Substitutions in a nanobody designed against a Trichoderma AA1-like domain protein

The target was an AA1-like domain-containing protein from Trichoderma.

Target sequence: MRFQVVSFLAALPFSLANLADLSYSAPPERLAAAQKEAGCNLPAGFHLKDFAAKTNGTGPTPALTAYSFAYSDPDTGVAVKCSFNSSSVSTTPKGLTPRYACEDSDVKFILSGATQRTLTLIERICPGPNGVKGYEVAGAVDLALNCSTTLGSCKTSSTDVQGNFSALDPVTDPTRIKRWVS

Starting nanobody, numbered sequentially along the chain: QVQLQESGGGLVQAGGSLRLSCAASGNTSSIVAMGWYRQAPGKERELVASISSDDSTNYADSVKGRFTISRDNAKNTVYLQMNSLKPEDTAVYYCAAATDERFGDFYYFPFAYQYWGQGTQVTVSS

Predicted starting complex, target first:
Amino acid sequence: MRFQVVSFLAALPFSLANLADLSYSAPPERLAAAQKEAGCNLPAGFHLKDFAAKTNGTGPTPALTAYSFAYSDPDTGVAVKCSFNSSSVSTTPKGLTPRYACEDSDVKFILSGATQRTLTLIERICPGPNGVKGYEVAGAVDLALNCSTTLGSCKTSSTDVQGNFSALDPVTDPTRIKRWVS
Amino acid sequence: QVQLQESGGGLVQAGGSLRLSCAASGNTSSIVAMGWYRQAPGKERELVASISSDDSTNYADSVKGRFTISRDNAKNTVYLQMNSLKPEDTAVYYCAAATDERFGDFYYFPFAYQYWGQGTQVTVSS
Repeated sequence: MRFQVVSFLAALPFSLANLADLSYSAPPERLAAAQKEAGCNLPAGFHLKDFAAKTNGTGPTPALTAYSFAYSDPDTGVAVKCSFNSSSVSTTPKGLTPRYACEDSDVKFILSGATQRTLTLIERICPGPNGVKGYEVAGAVDLALNCSTTLGSCKTSSTDVQGNFSALDPVTDPTRIKRWVS
Repeated sequence: QVQLQESGGGLVQAGGSLRLSCAASGNTSSIVAMGWYRQAPGKERELVASISSDDSTNYADSVKGRFTISRDNAKNTVYLQMNSLKPEDTAVYYCAAATDERFGDFYYFPFAYQYWGQGTQVTVSS
């Protein structure tokens, strides 16, 4: 009697979430709770490619009238285009800091700061009920813009601006970690 | 690490008052802002009030003039005085603490807050 030996491909390496390499400010138990959820892997950061803006102002930090960039998160595989112009509609109440959606509404952004040069990226991650993502992660970068008053344009000095996620929020229940205790 | 404990919730008639308290413990020197959020069933969390380390305060339009946020630095405690309560104020009220200065101006957004309490129920009967 001969058994065929079925050769399996090597098992995927044991994936330890290396929390020491992540930049989240969230408590360790919140990070751990998110990582216990099926299909929920915390991303490290993101890329903003080809940031370009228009301006009709003068001076060292002119106001931006429009801008665009390509957003990618290599850990989640999200890749979308993001833009702001005069037709853009904020998702925040009137009088609060405006927030805009990218092509995928799971990715949003805020331009803020005294010179309007801090860009915060917000991504909804991890599966949830009814296809609604269960967590929101955020990270900010300071944009170094080179502006031409002749062209009415601004660009980043690098074509690939990288940022790290530092915020983690459970979308529907801020006490989500306590469900695991009971 | 920061722990937050809410107290002072309960049942009250419309037009009544409640005072919520949030005691912070642990590494309280890292706190740059504290806020009160509320969540009604089937709704997202919404800002009620926030207070920064410089005592700057912010209020949701729906509570301005009725609610007052304050703090007692000696006790590491933040209060929410709620007057002229309405049935639409019925929610679970959460205390939150921000410890990441990069998001200190984002007091409206829940992601700016790293630590949350368990919540306290406020029910306003008509």

All structures, and every verdict on whether binding rose, fell or held, were computed rather than measured.

Mutant 1. The binder's CDR3 received phenylalanine in place of Tyr108 and valine in place of Tyr115. Tyr108 had rested against target loop residues Thr92, Pro93 and Leu96, and Tyr115 against target Pro27. With both substitutions, binding was expected to fall far below that of the incumbent, the best design so far. No reliable pose emerged. Either the missing hydroxyl at 108 or the missing ring at 115 could have been responsible.

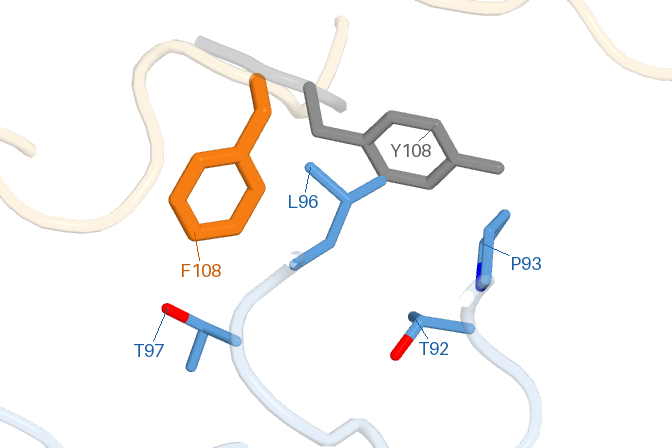
Phenylalanine in place of Tyr108 near target Thr92, Pro93 and Leu96, with the old side chain gray, the new one orange and target residues blue. These views use one predicted model apiece and draw its polar contacts as dashes; only those that persist from model to model count as bonds in the text.

Mutant 2. Lysine went in place of binder Pro110, which had only grazed target Asp169, and tyrosine in place of Phe111, which had lain on target strand residues Thr120, Ile122, Ala138 and Ala167. Predicted affinity sank far below the incumbent's, and the complex could not be modelled with confidence. A hydroxyl may have been costly to bury on that mostly nonpolar patch, or the loop may have needed proline's rigidity.

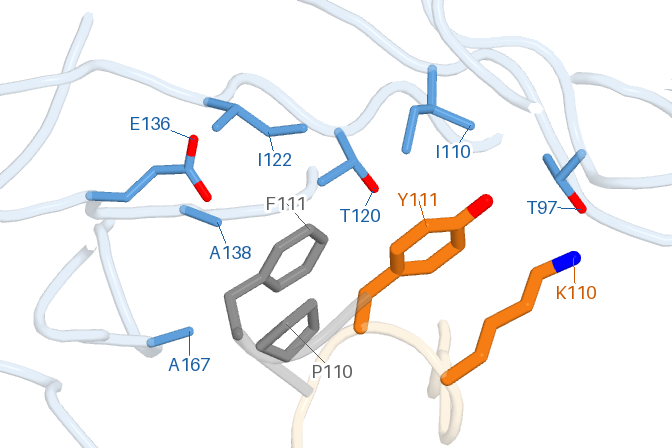
Tyrosine in place of Phe111 and lysine in place of Pro110, near target Thr120, Ile122, Ala138 and Ala167.

Mutant 3. This binder carried glutamate in place of Phe106 and leucine in place of Gln114. The phenylalanine had covered target Ile110, Ser112 and Thr120, while the glutamine had hydrogen-bonded through its backbone to target Arg30. The pair was predicted to be highly detrimental to binding, and the pose was uncertain. Leucine could in principle keep a backbone bond, so a charge pressed against target Ile110 seemed the likelier problem.

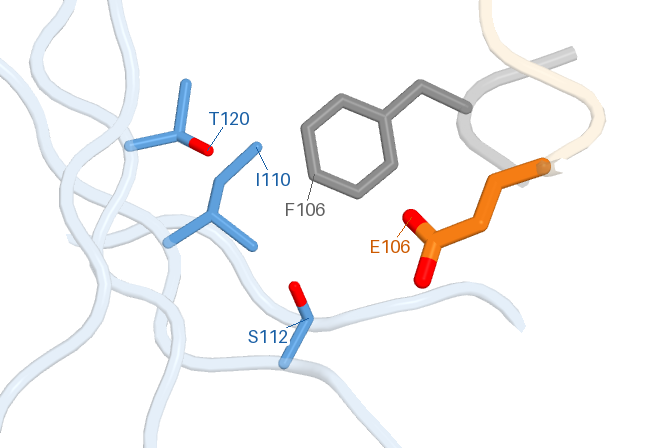
Glutamate in place of Phe106, beside target Ile110, Ser112 and Thr120.

Mutant 4. Isoleucine was put in place of binder Arg102, which had hydrogen-bonded to target Ser166, and tyrosine in place of Phe103, which had leaned on target Ala167. The prediction was a steep drop in affinity, with no dependable binding mode. Isoleucine's side chain cannot donate a hydrogen bond, which may have mattered, though the added hydroxyl at 103 could also have contributed.

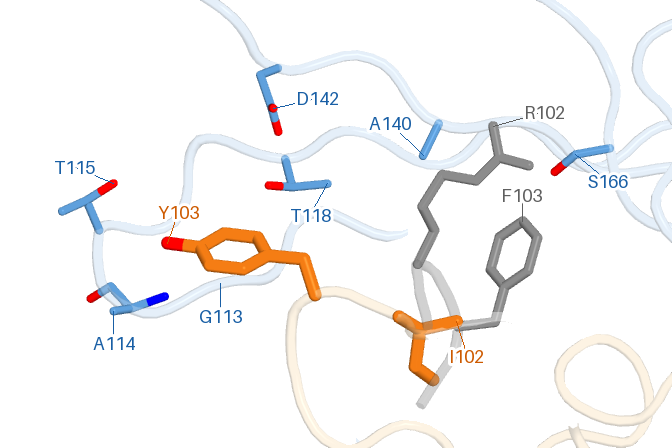
Tyrosine in place of Phe103 and isoleucine in place of Arg102, near target Thr118, Ala140 and Ser166.

Mutant 5. The substitutions were leucine in place of Phe106, the binder's contact with target Ile110, Ser112 and Thr120, and proline in place of Gln114, whose backbone had bonded to target Arg30. The predicted outcome was a gain, and this mutant became the incumbent, carrying both substitutions forward. Leu106 kept target Ile110 and Thr120 but let go of Ser112, and Pro114 retained the backbone bond. Binder Asp105 gained a hydrogen bond to the backbone of target Gly113. The smaller hydrophobic side chain may have let the loop settle closer, or proline may have stiffened it usefully.

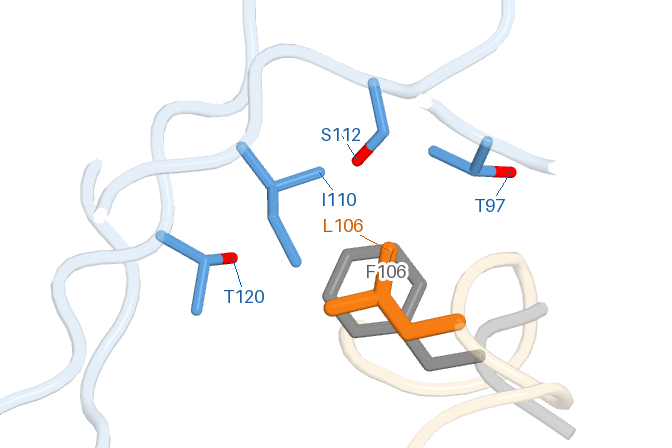
Leucine in place of Phe106, beside target Thr97, Ile110, Ser112 and Thr120.

Mutant 6. Histidine went in place of binder Phe109, which had sat against target Thr92, Arg99 and Ile110, and arginine in place of Tyr113, which had brushed target Arg30. Binding was expected to decrease sharply relative to the incumbent. The nanobody took a different pose, with His109 on target Ile110 and Thr120 and Arg113 making no lasting contact. The smaller, more polar ring may have anchored poorly, and Arg113 may have been repelled by target Arg30.

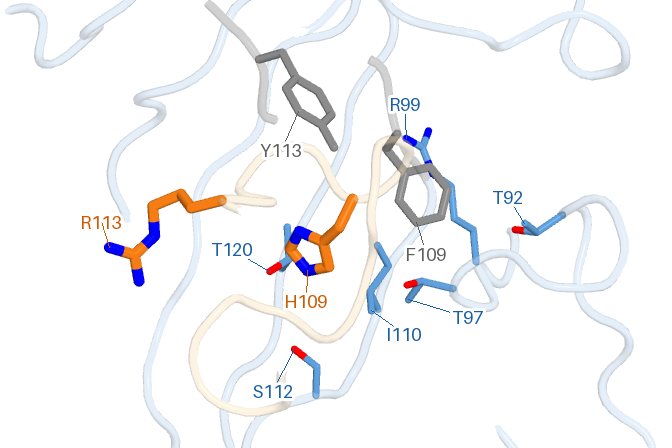
Histidine in place of Phe109 and arginine in place of Tyr113, with target Thr92, Arg99, Ile110 and Thr120.

Mutant 7. Glycine was put in place of both Tyr108 and Pro110 of the binder. The tyrosine had covered target Thr92, Pro93 and Leu96, and the proline had hardly reached target Asp169. Modelled affinity dropped well below the incumbent's, and no convincing pose was found. The glycines removed a broad packing surface and probably loosened CDR3, making it costlier to order on binding.

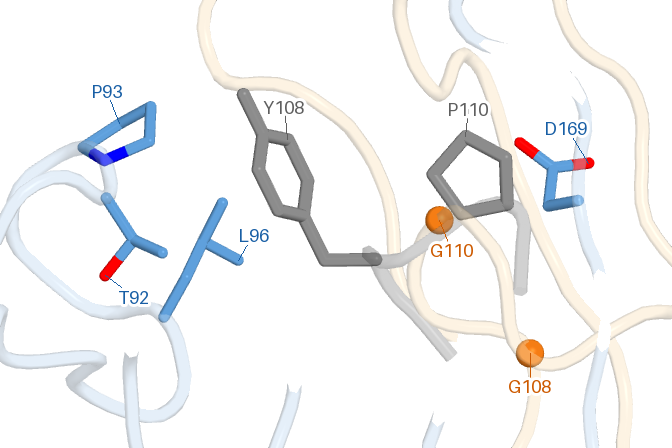
Glycines in place of Tyr108 and Pro110, near target Thr92, Pro93, Leu96 and Asp169.

Mutant 8. The binder took glycine in place of Asp105 and valine in place of Tyr108. Asp105 had hydrogen-bonded through its backbone to target Thr97, and also to the backbone of target Gly113; Tyr108 had lain along target Thr92, Pro93 and Leu96. Together these were predicted to be detrimental to binding. The pose changed, leaving Val108 on target Ala167 and Gly105 just within reach of target Asp169. Both old residues had held the same target loop, so losing them together plausibly released it.

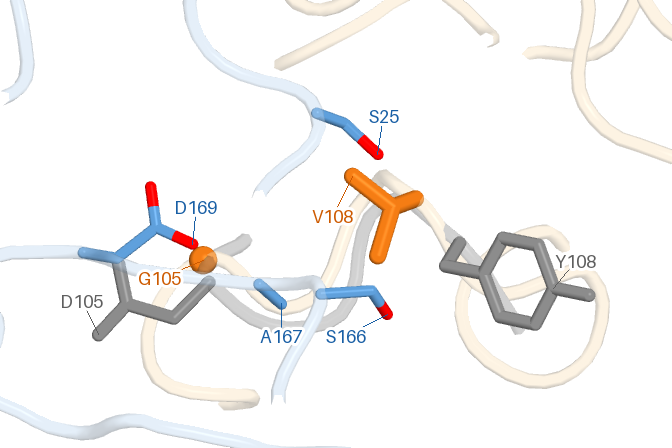
Valine in place of Tyr108 and glycine in place of Asp105, with target Ser25, Ser166, Ala167 and Asp169.

Mutant 9. Tyrosine went in place of binder Arg102 and serine in place of Tyr108. In the incumbent, Arg102 lay against target Ala140 and hydrogen-bonded to its backbone, while Tyr108 covered target Thr92, Pro93 and Leu96. With these substitutions, affinity was predicted to decrease greatly, and the model gave no trustworthy pose. Serine was probably too small to cover the loop, and a rigid ring may have been a poor stand-in for arginine's flexible reach.

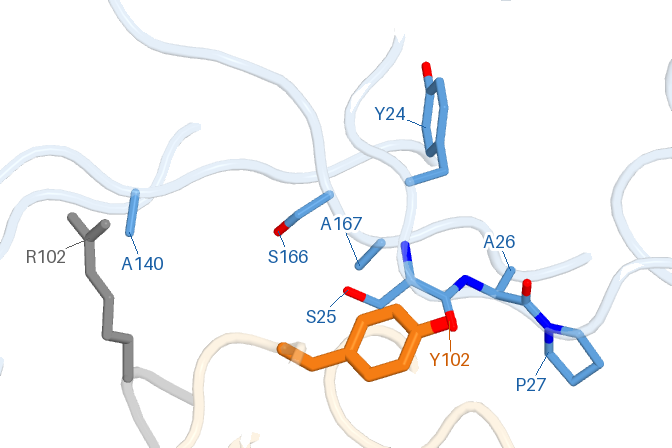
Tyrosine in place of Arg102, near target Ala140, Ser166 and Ala167.

Mutant 10. This mutant had aspartate in place of Leu106, which had touched target Ile110 and Thr120, and arginine in place of Tyr108, which had touched target Thr92, Pro93 and Leu96. Against the incumbent, the computed result was a heavy loss. The binder could not be placed reliably. Both substitutions brought charge to largely nonpolar contacts, where shedding water was unlikely to be repaid.

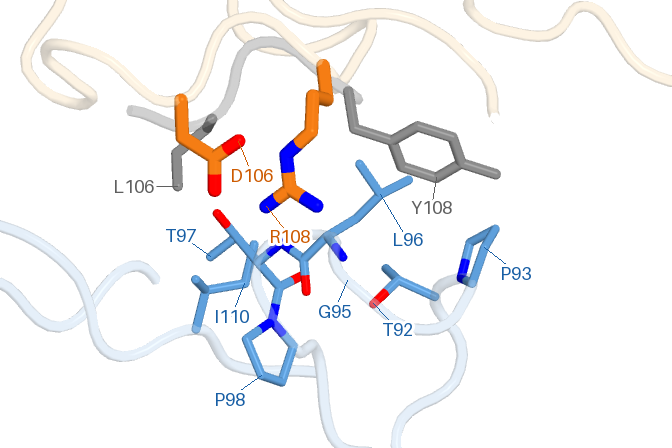
Arginine in place of Tyr108 and aspartate in place of Leu106, near target Thr92, Pro93, Leu96 and Ile110.

Mutant 11. Lysine was put in place of binder Arg102, the partner of target Ala140, and arginine in place of Pro114, whose backbone had bonded to target Arg30. Binding was expected to end up far weaker than the incumbent's. No pose was well supported. Lysine kept the charge but lacked arginine's flat, hydrogen-bonding guanidinium group, and Arg114 may have put like charges close together.

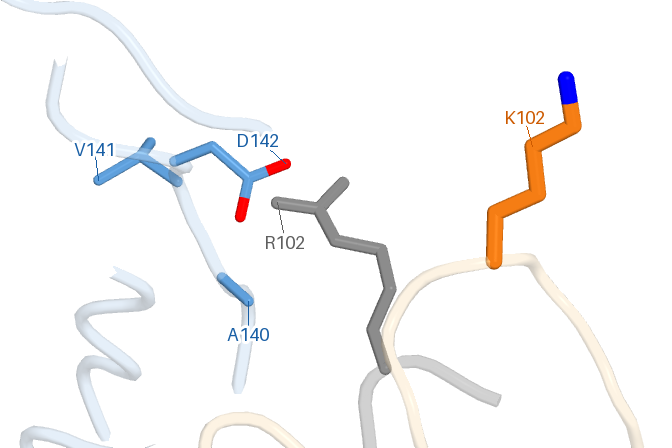
Lysine in place of Arg102, beside target Ala140, Val141 and Asp142.

Mutant 12. The binder received proline in place of Arg102, which had bonded to the backbone of target Ala140, and tryptophan in place of Phe109, which had contacted target Thr92, Arg99 and Ile110. Its predicted affinity fell a long way short of the incumbent's, without a settled pose. Proline offered no hydrogen-bond donor and may have bent the loop, while tryptophan may have been too wide for the site.

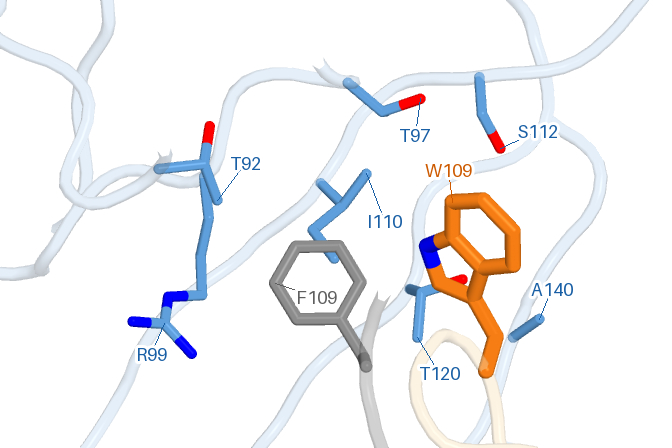
Tryptophan in place of Phe109, near target Thr92, Thr97, Arg99 and Ile110.

Mutant 13. Isoleucine went in place of binder Phe103, which had rested on target Ala167, and phenylalanine in place of Leu106, which had rested on target Ile110 and Thr120. The combination was predicted to harm binding badly, and the arrangement of the complex was left unresolved. The starting design had accommodated Phe106, so suspicion fell on the branched Ile103, although the ring at 106 may have fitted less well once Pro114 was present.

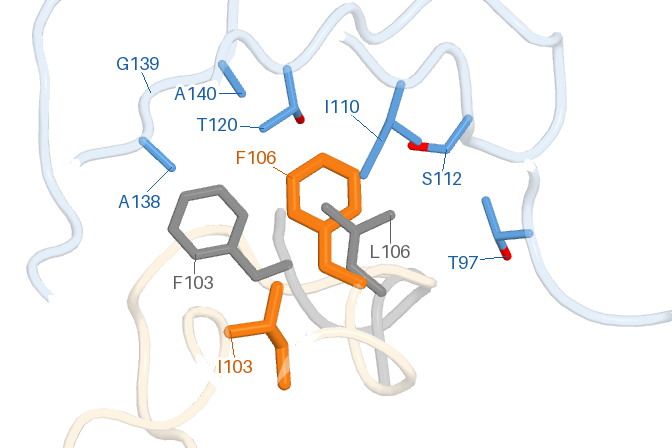
Phenylalanine in place of Leu106 and isoleucine in place of Phe103, near target Ile110, Thr120 and Ala138.

Mutant 14. Tryptophan was put in place of binder Tyr108, from the contact with target Thr92, Pro93 and Leu96, and serine in place of Phe111, from the contact with target Thr120, Ile122, Ala138 and Ala167. Affinity was predicted to decrease markedly. Trp108 lay against target Thr92, Leu96, Thr97 and Ile110 and hydrogen-bonded to Thr97, while Ser111 bonded to target Glu136. Binder Leu106 reached target Thr97, and Phe109 abandoned its usual partners for target Ile122 and Ala138. Phe109 appeared to be filling the space left by Phe111, suggesting that new hydrogen bonds could not replace that ring's packing.

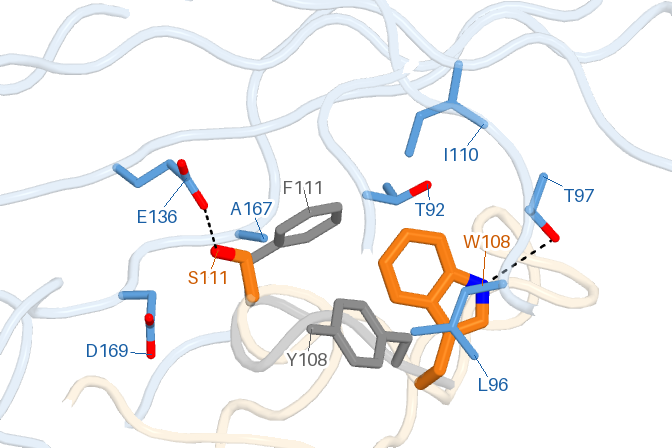
Serine in place of Phe111 and tryptophan in place of Tyr108, with target Thr92, Leu96, Thr97 and Glu136.

Mutant 15. This binder had alanine in place of Phe109, which had met target Thr92, Arg99 and Ile110, and glutamine in place of Pro114, which had made the backbone bond to target Arg30. The predicted outcome relative to the incumbent was a loss. Ala109 had no stable contact, while Gln114 kept the bond and touched target Ser25. Binder Leu106 and Tyr108 both reached target Thr97, with Tyr108 bonding to its backbone and leaving Pro93. The neighbors apparently could not make up for the missing ring, though removing the proline may also have cost something.

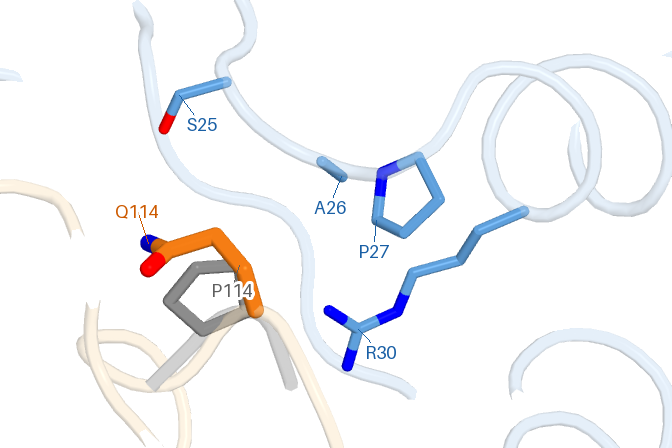
Glutamine in place of Pro114, near target Ser25, Pro27 and Arg30.

Mutant 16. Isoleucine went in place of binder Phe109, which had packed against target Thr92, Arg99 and Ile110, and tyrosine in place of Pro110, which had skimmed target Asp169. Binding was expected to weaken greatly compared with the incumbent, and any pose was doubtful. Isoleucine may have lacked the ring's reach and flat face, or replacing the proline may have misaligned the residues on either side.

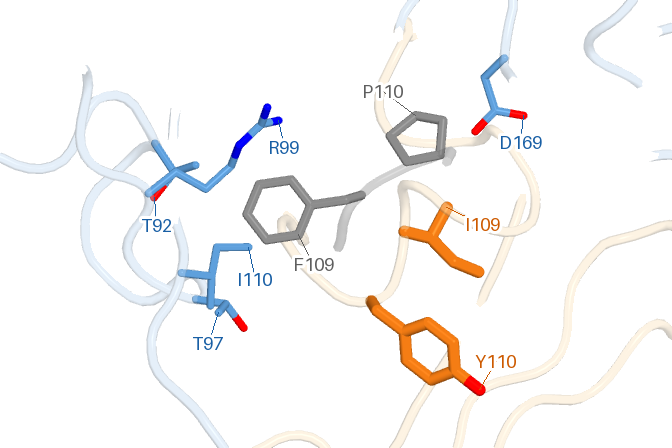
Isoleucine in place of Phe109 and tyrosine in place of Pro110, near target Thr92, Arg99, Ile110 and Asp169.

Mutant 17. The substitutions were lysine in place of binder Arg102, which had engaged target Ala140, and valine in place of Pro114, which had bonded through its backbone to target Arg30. Computed affinity sank far beneath the incumbent's, with no credible pose. Mutant 11 shared Lys102, hinting that charge alone was insufficient there, but both mutants had also lost Pro114.

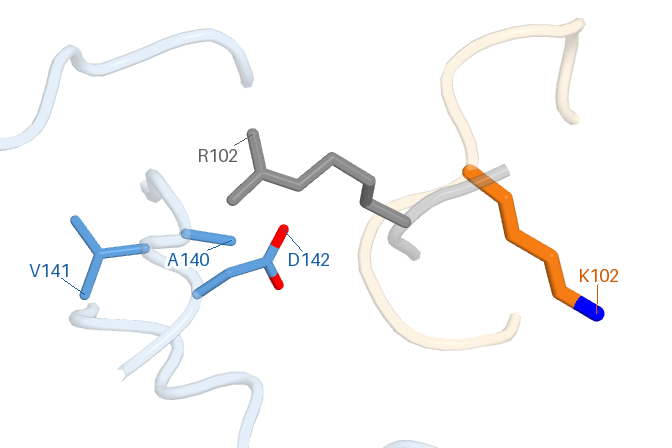
Lysine in place of Arg102, with target Ala140, Val141 and Asp142.

Mutant 18. Isoleucine was put in place of binder Ala98, which had made no consistent target contact, and tyrosine in place of Phe109, which had lain against target Thr92, Arg99 and Ile110. The pair was predicted to be highly beneficial for binding, and the mutant became the incumbent. Tyr109 stayed on target Arg99 and Ile110 and hydrogen-bonded to Thr92 and the backbone of Thr97. In the binder's framework, Glu44, Arg45 and Tyr94 gained packing against target Thr172, Ile177 and Val181, respectively. The hydroxyl plausibly added polar anchoring while the ring kept its seat. Ile98 also made no steady contact, but may have supported the base of CDR3, so neither substitution could take sole credit.

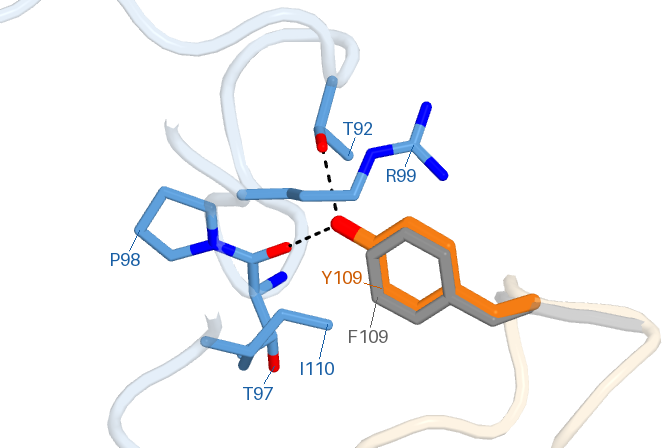
Tyrosine in place of Phe109, beside target Thr92, Thr97, Arg99 and Ile110.

Mutant 18 was the best design overall, with a confidently modelled interface and far better predicted binding than the start. It carried Ile98, Leu106, Tyr109 and Pro114.

Final sequence: QVQLQESGGGLVQAGGSLRLSCAASGNTSSIVAMGWYRQAPGKERELVASISSDDSTNYADSVKGRFTISRDNAKNTVYLQMNSLKPEDTAVYYCAAITDERFGDLYYYPFAYPYWGQGTQVTVSS

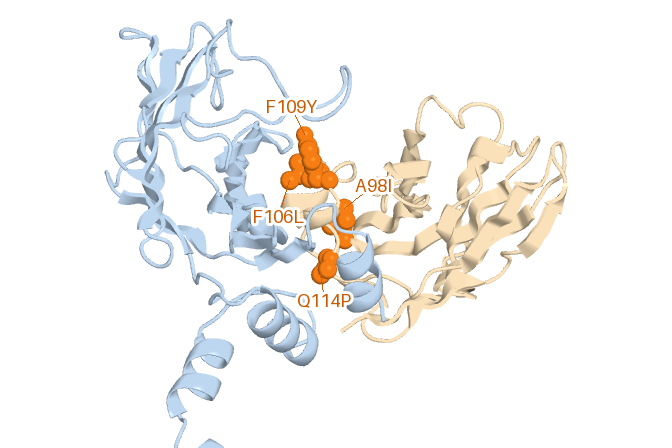
The whole final complex, with the target pale blue, the binder pale orange and the side chains that differ from the start as orange spheres.

The predictions favored a CDR3 that laid hydrophobic side chains across the target's strands and gripped the loop from Thr92 to Arg99. On the strands, they favored binder Phe111 over target Ile110, Thr120, Ile122, Ala138 and Ala167, binder Leu106 against target Ile110 and Thr120, and binder Phe103 on target Ala167. At the target loop, they favored tyrosines at binder positions 108 and 109, the first covering Thr92, Pro93 and Leu96, and the second combining packing with hydrogen bonds. Binder Asp105 and Arg102 supplied bonds to the target backbone at Gly113 and Ala140. Binder Tyr107 on target Leu96 and the framework salt bridge from Arg45 to target Asp169 persisted but were never varied. Ile98 and Pro114 may have served mainly to shape CDR3.

The predictions disfavored mutants with an acid at binder position 106, a small or charged residue at 108, anything tried at 109 other than phenylalanine or tyrosine, or any tested replacement of Arg102, Phe103, Pro110 or Phe111. Because substitutions always came in pairs, these preferences remained inferences. Overall, the models favored keeping the hydrophobic contacts filled and adding polar groups where the target offered a partner and no packing was sacrificed.